# Interface mutations in a nanobody designed against a DUF1450 domain-containing protein

The target is a DUF1450 domain-containing protein from Bacillota.

Target sequence: MKKIKVCKRCSNLDVDKIKIYGKELNYKVKVGCIGKCSRSCPELTDKFVGRLDKQFIICDSQEEFLKQMYELK

Starting nanobody, numbered sequentially along the chain: EVQLVESGGGLVQAGGSLRLSCAASGFTFLFSFFGWYRQAPGKQRVVVASISFINRTDYANSVKGRFTISRDNAKNTVYLQMNSLKPEDTAVYYCARYFGPVTEEDYSWGQGTQVTVSS

The two are predicted to dock like this:
């Protein structure tokens, strides 16, 4: 089963939408610390970030992040 | 800006057919859930059919076997094929765009198209 982890504070993602999208795509969705955030890596301030399986994903928009989820299948 | 424009409504005899279209713009069509809702005079708006971005569909029991929802991602359009129409199908039909279950507050709605089924 595909896994995703997002942080409500650090990811810049709408976590409720990520849960809905993940459920439709059969992801196991977890919310919590993703190990990296804009506080420790300022270049992530404008980025949309999370973990898809074991990969830390950095996107320029939530739409791009949703694309990564969709394409991973 | 999100826009949903319904078309294809009209007056039809019982037993007839209509195909509704919903042209969508101003958002990424591929990642949206869509639904057709209807509101009869004096009643609340209720779901008729829904379709996910992976083409998973669901229907109200009153329309199963008669109505078919579909989407064309290349044309950014959602359809409702309505067959074997009955007078009780008379309503304003609305296209909706949303994420997830019907309880979401972030629904975008079209202006609606009238369907009138005469006996």

All structures and all effects on binding described here are computed, not measured.

## The CDR3 and CDR1 loops

The first mutant has alanine in place of nanobody Gly100 and serine in place of Pro101, and the calculation rates it about level with the start. Originally, Pro101 rests against target Ile20 and Gly100 only grazes it. The mutant has no reliable pose to compare, and the starting design remains the baseline.

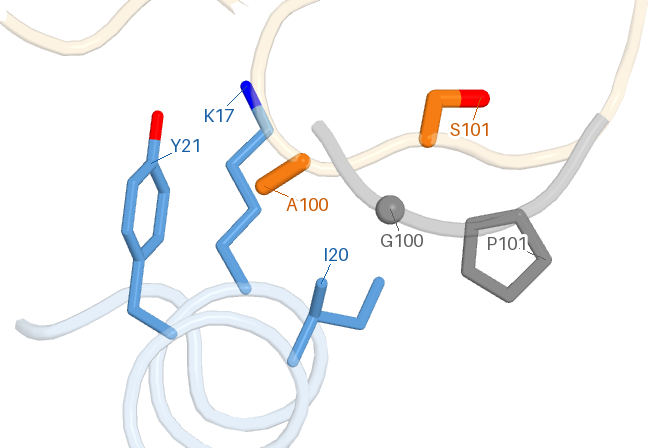
Alanine in place of Gly100 and serine in place of Pro101, with old side chains in gray, new ones in orange and target Lys17, Ile20 and Tyr21 in blue. The close-ups each come from a single predicted structure, whose polar contacts are dashed; a bond that most other predictions lack is treated as absent in the text.

Asparagine in place of Thr28 is neither favored nor disfavored. The threonine touches target Glu63 and hydrogen-bonds to it. An amide could also donate that bond, but the mutant's placement is uncertain, and the mutation is not kept.

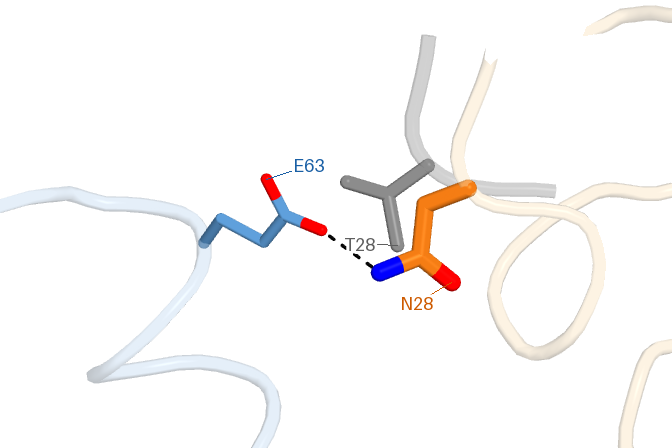
Asparagine in place of Thr28, beside target Glu63.

Arginine in place of Leu30, together with isoleucine in place of Phe31, is favored by the calculation. Leu30 lies against target Tyr70, whereas Arg30 forms a salt bridge with target Glu71, albeit near the like charge of Lys67. Phe31 contacts target Tyr21, Lys67 and Tyr70; Ile31 keeps the latter two, reaches Glu63 and Leu66, and makes a backbone hydrogen bond to Tyr21. Nanobody Phe99 also gains target Glu63 and Leu66, and Thr28 adds a backbone bond to Glu63. The charge pair, a closer fit of the smaller side chain, or both may be responsible. Both mutations enter the baseline.

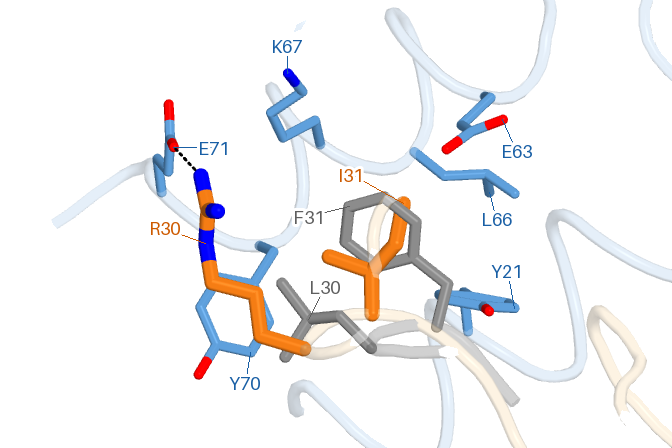
Arginine in place of Leu30 and isoleucine in place of Phe31, with target Tyr21, Glu63, Leu66, Lys67, Tyr70 and Glu71.

## The surface around target Tyr21 and Glu24

With tyrosine in place of Phe53 and valine in place of Phe99, the design is strongly disfavored. In the baseline, Phe53 sits among target Tyr21, Glu24, Leu25 and Tyr70, while Phe99 covers Tyr21, Glu63 and Leu66. No dependable pose emerges, but a hydroxyl may be hard to bury at the first site, and valine may underfill the second.

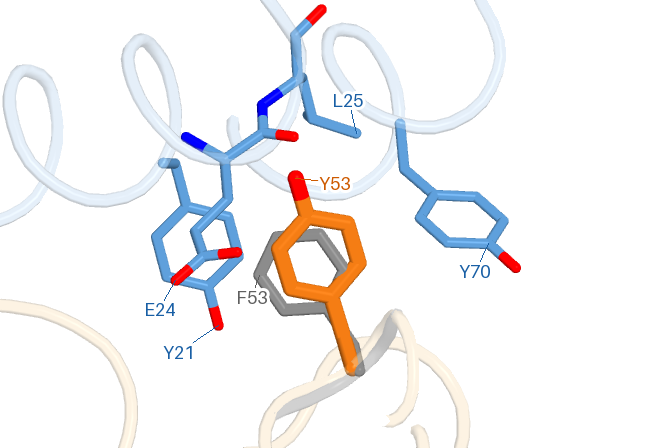
Tyrosine in place of Phe53, laid onto the earlier design's pose, with target Tyr21, Glu24, Leu25 and Tyr70.

Serine in place of Phe33, paired with phenylalanine in place of Tyr107, is also heavily disfavored. Phe33 covers target Ile20 and Tyr21, while Tyr107 has no persistent contact. Losing the ring at position 33 is the likelier cause, though the mutations are not separated and the new contacts are unresolved.

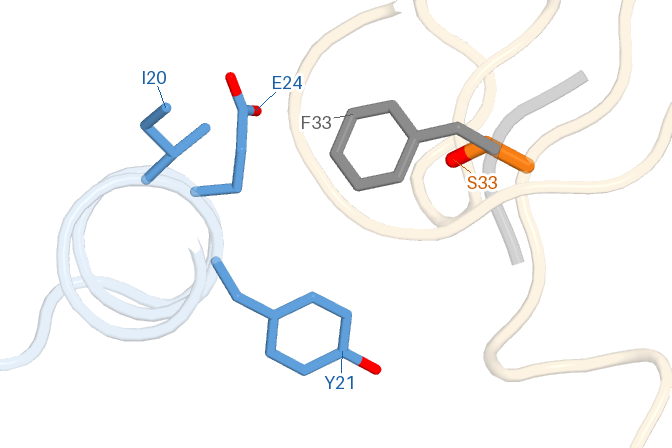
Serine in place of Phe33, with target Ile20, Tyr21 and Glu24.

The mutant with lysine in place of Thr28 and tryptophan in place of Phe53 is disfavored by a wide margin. It cannot be placed with confidence. Lysine may fail to reproduce threonine's hydrogen bonding to target Glu63 despite its complementary charge, and the indole may be too large for the site by target Leu25 and Tyr70.

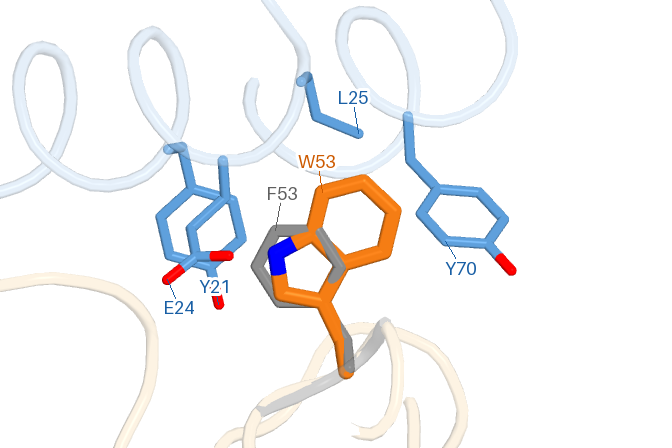
Tryptophan in place of Phe53, laid onto the earlier design's pose, with target Tyr21, Glu24, Leu25 and Tyr70.

Threonine in place of Ile54 and glycine in place of Asn55 are together favored by the calculation. Ile54 merely leans on target Glu24; Thr54 keeps that contact and adds a hydrogen bond, as suits a hydroxyl beside a carboxylate. Position 55 has no lasting target contact before or after, although glycine might ease the CDR2 turn. The pair is carried forward.

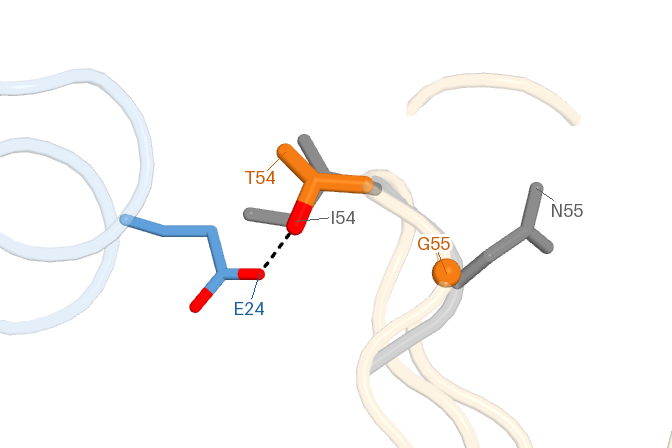
Threonine in place of Ile54 and glycine in place of Asn55, with target Glu24.

## CDR1 and its neighboring loops

Tyrosine in place of Ser32 is strongly disfavored against this baseline. The serine just brushes target Tyr21, and the tyrosine makes only a glancing contact with target Glu63. Its neighbors shift, Ile31 losing target Leu66 and Phe33 trading target Ile20 for Glu24, which suggests that the ring disturbs the hydrophobic packing on either side.

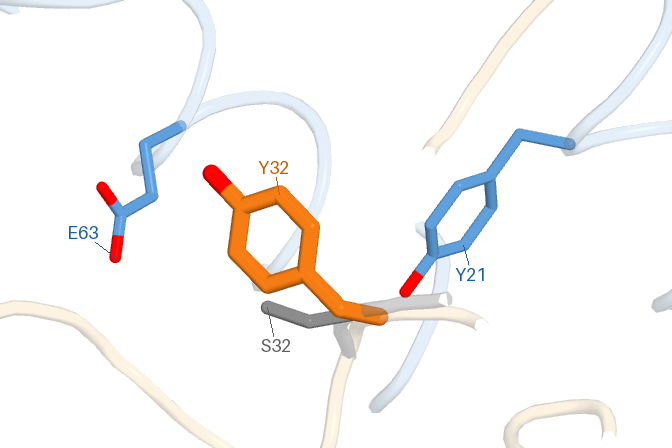
Tyrosine in place of Ser32, with target Tyr21 and Glu63.

Putting glycine in place of Glu105 is disfavored by the calculation. Neither residue steadily touches the target, so direct contacts do not explain the result. A more flexible CDR3 might account for changes elsewhere, where Phe99 loses target Glu63 and Ile31 loses target Lys67.

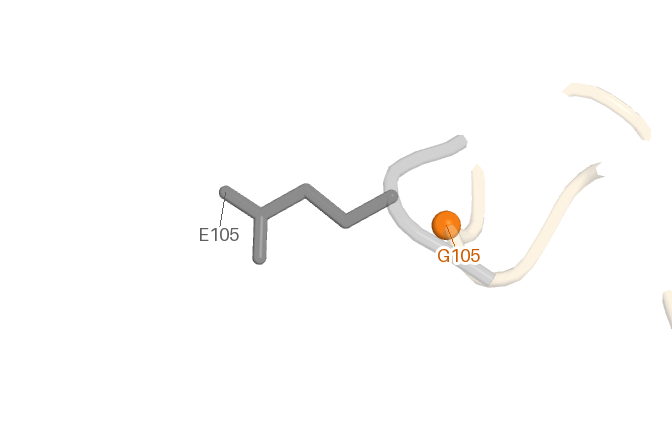
Glycine in place of Glu105, with the old binder laid onto the new pose and no target residue close enough to draw.

Leucine in place of Phe33, combined with proline in place of Tyr98, is sharply disfavored. Phe33 lies on target Ile20 and Tyr21, while Tyr98 scarcely reaches Tyr21. Leucine may cover this patch less well, and proline may distort the base of CDR3, but there is no trustworthy pose to check.

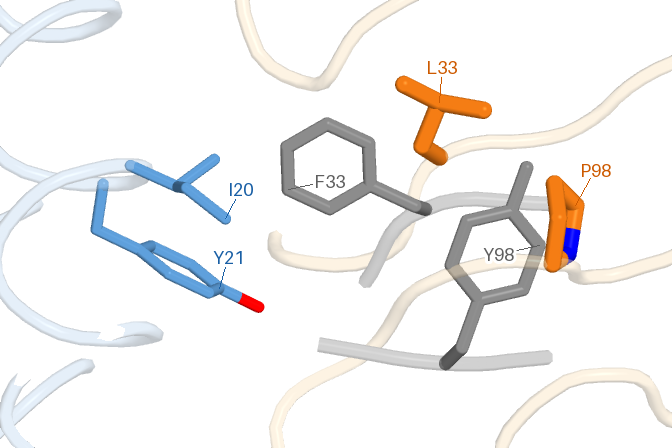
Leucine in place of Phe33 and proline in place of Tyr98, with target Ile20 and Tyr21.

Isoleucine in place of Val102 comes out disfavored. Valine nestles against target Asp16 and Lys17, whereas isoleucine holds no stable contact, and Ile31 and Phe99 again lose target Lys67 and Glu63, respectively. Even one extra carbon appears to fit poorly here.

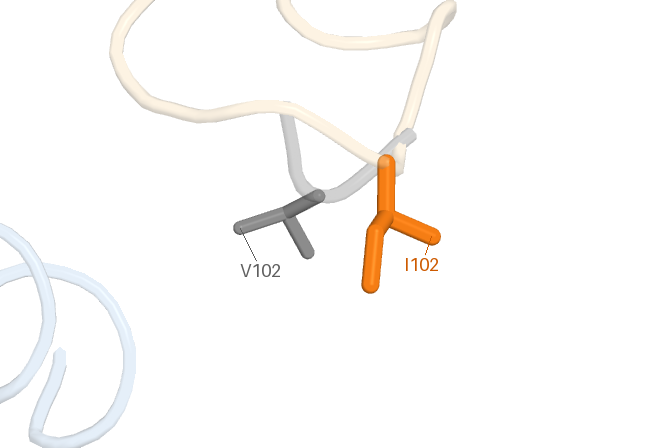
Isoleucine in place of Val102, with the old binder laid onto the new pose and no target residue near enough to show.

A mutant carrying isoleucine in place of Thr28 and leucine in place of Ile31 is strongly disfavored. Ile28 touches target Glu63 but loses threonine's hydrogen bonds, leaving a nonpolar group beside the acid. Leu31 retains target Tyr21, Lys67 and Tyr70 but no longer reaches Leu66. Lost polar bonding and altered branching could both contribute.

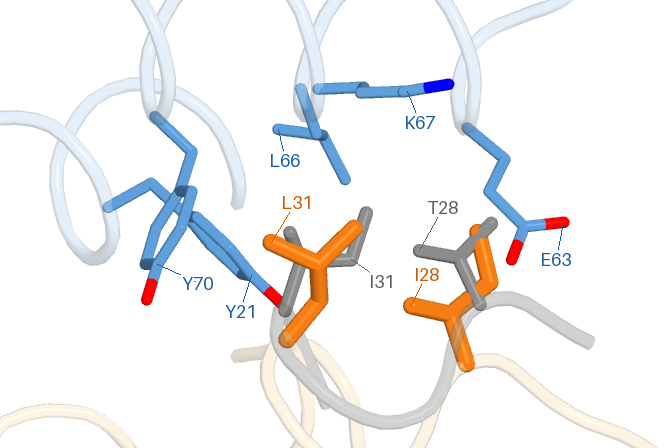
Isoleucine in place of Thr28 and leucine in place of Ile31, with target Tyr21, Glu63, Leu66, Lys67 and Tyr70.

Asparagine in place of Phe33, along with leucine in place of Phe53, is heavily disfavored by the calculation. Both original rings contact target Tyr21, with Phe33 also on Ile20 and Phe53 on Glu24, Leu25 and Tyr70. A polar amide may suit this surface poorly, but the pose is uncertain and this mutant alone cannot apportion the effect.

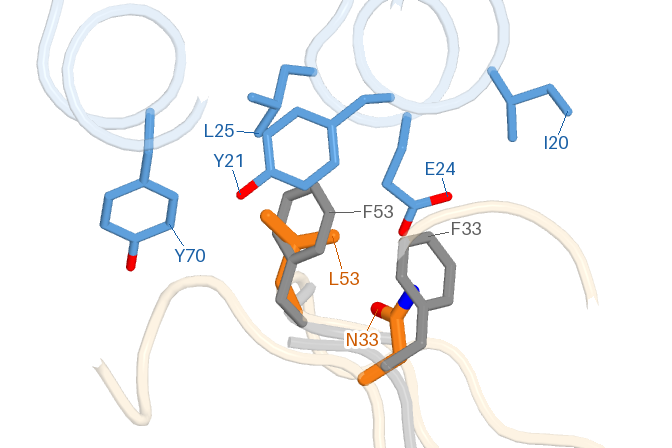
Asparagine in place of Phe33 and leucine in place of Phe53, with target Ile20, Tyr21, Glu24, Leu25 and Tyr70.

Phenylalanine in place of Ser32 is disfavored by a large margin. Where serine skims target Tyr21, the ring settles on Glu63, and neighboring Phe33 gives up target Ile20 and Tyr21 for Glu24. The resemblance to the tyrosine mutant points to bulk, rather than the phenolic hydroxyl, as the difficulty.

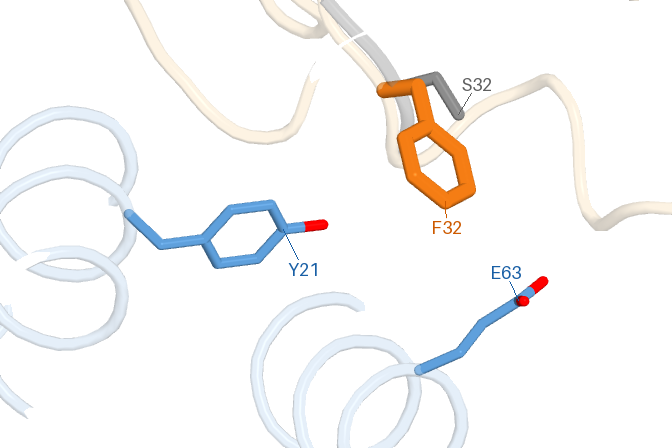
Phenylalanine in place of Ser32, with target Tyr21 and Glu63.

When serine in place of Phe33 accompanies asparagine in place of Thr54, the design is strongly disfavored. The mutations remove the ring on target Ile20 and Tyr21 and replace a hydrogen-bond partner of target Glu24. No clear pose results, and since the earlier Ser33 mutant fares similarly, little can be concluded about Asn54.

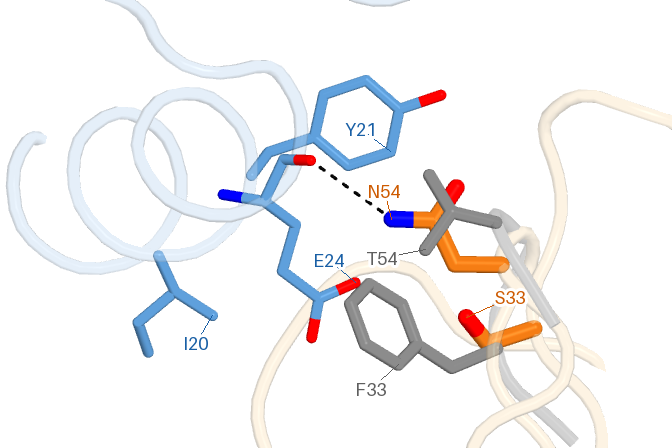
Serine in place of Phe33 and asparagine in place of Thr54, with target Ile20, Tyr21 and Glu24.

## Along the target helix from Lys17 to Leu25

On its own, leucine in place of Phe53 is favored by the calculation and joins the baseline. Leucine meets the same target residues, Tyr21, Glu24, Leu25 and Tyr70, and nanobody Phe33 now also reaches Glu24. A smaller hydrophobic side chain may let the loops sit closer. The result also implicates Asn33 in the outcome of the earlier double mutant.

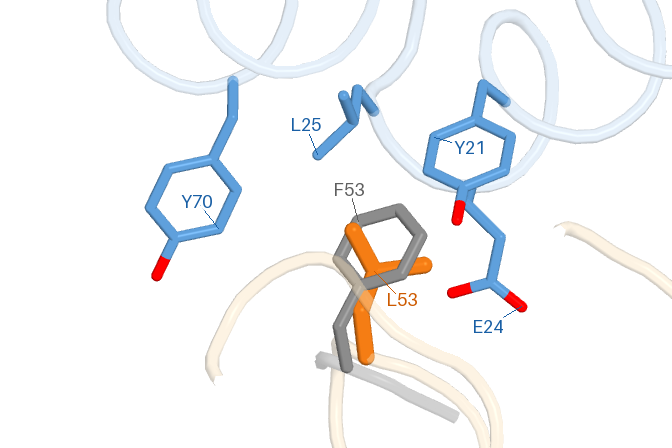
Leucine in place of Phe53, with target Tyr21, Glu24, Leu25 and Tyr70.

Alanine in place of Gly100, this time alone, is disfavored. Glycine lightly touches target Ile20 and Tyr21, while alanine presses on Lys17 and Ile20. In exchange, Phe33 loses target Ile20, and Phe99 loses target Lys17 and Tyr21. The methyl group may hold these rings off the helix, although the neutral result alongside Ser101 in the starting design suggests that its cost depends on context.

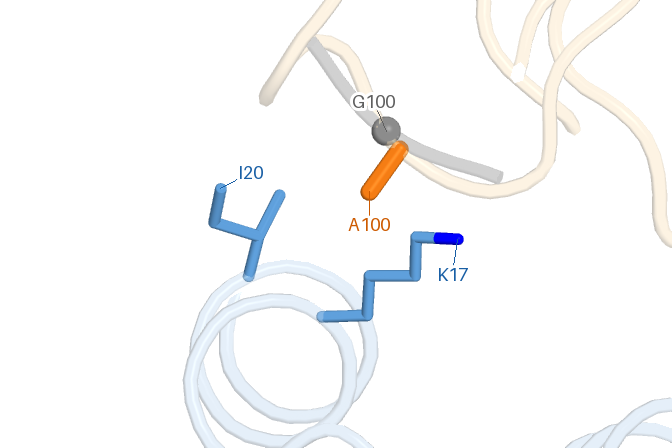
Alanine in place of Gly100, with target Lys17 and Ile20.

## The interface as a whole

The best design carries Arg30, Ile31, Leu53, Thr54 and Gly55. It is strongly favored over the start, and its interface is predicted with moderate confidence.

Final sequence: EVQLVESGGGLVQAGGSLRLSCAASGFTFRISFFGWYRQAPGKQRVVVASISLTGRTDYANSVKGRFTISRDNAKNTVYLQMNSLKPEDTAVYYCARYFGPVTEEDYSWGQGTQVTVSS

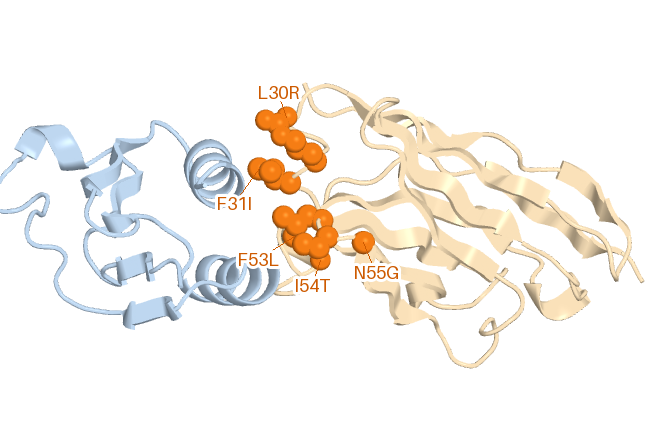
The final complex, with the target in pale blue, the nanobody in pale orange and side chains that differ from the start as orange spheres.

The predictions favor a closely fitted hydrophobic center over target Ile20, Tyr21, Leu25, Leu66 and Tyr70. The nanobody supplies it with branched aliphatic side chains at positions 31 and 53 and phenylalanines at 33 and 99, although Phe99 is replaced only in a double mutant. Pro101 and Val102 extend the packing along the target helix toward Asp16.

Around this center, the predictions favor polar partners for the target's charges: Thr28 for Glu63, Arg30 for Glu71, Asp106 for Lys17, and Ser52, Thr54 and Arg56 for Glu24. They argue against aromatic bulk at nanobody position 32, small polar residues at 33, glycine at 105, and enlarging Gly100 or Val102 alone. Rings larger than phenylalanine at position 53 also appear best avoided, though that evidence comes only from paired mutations.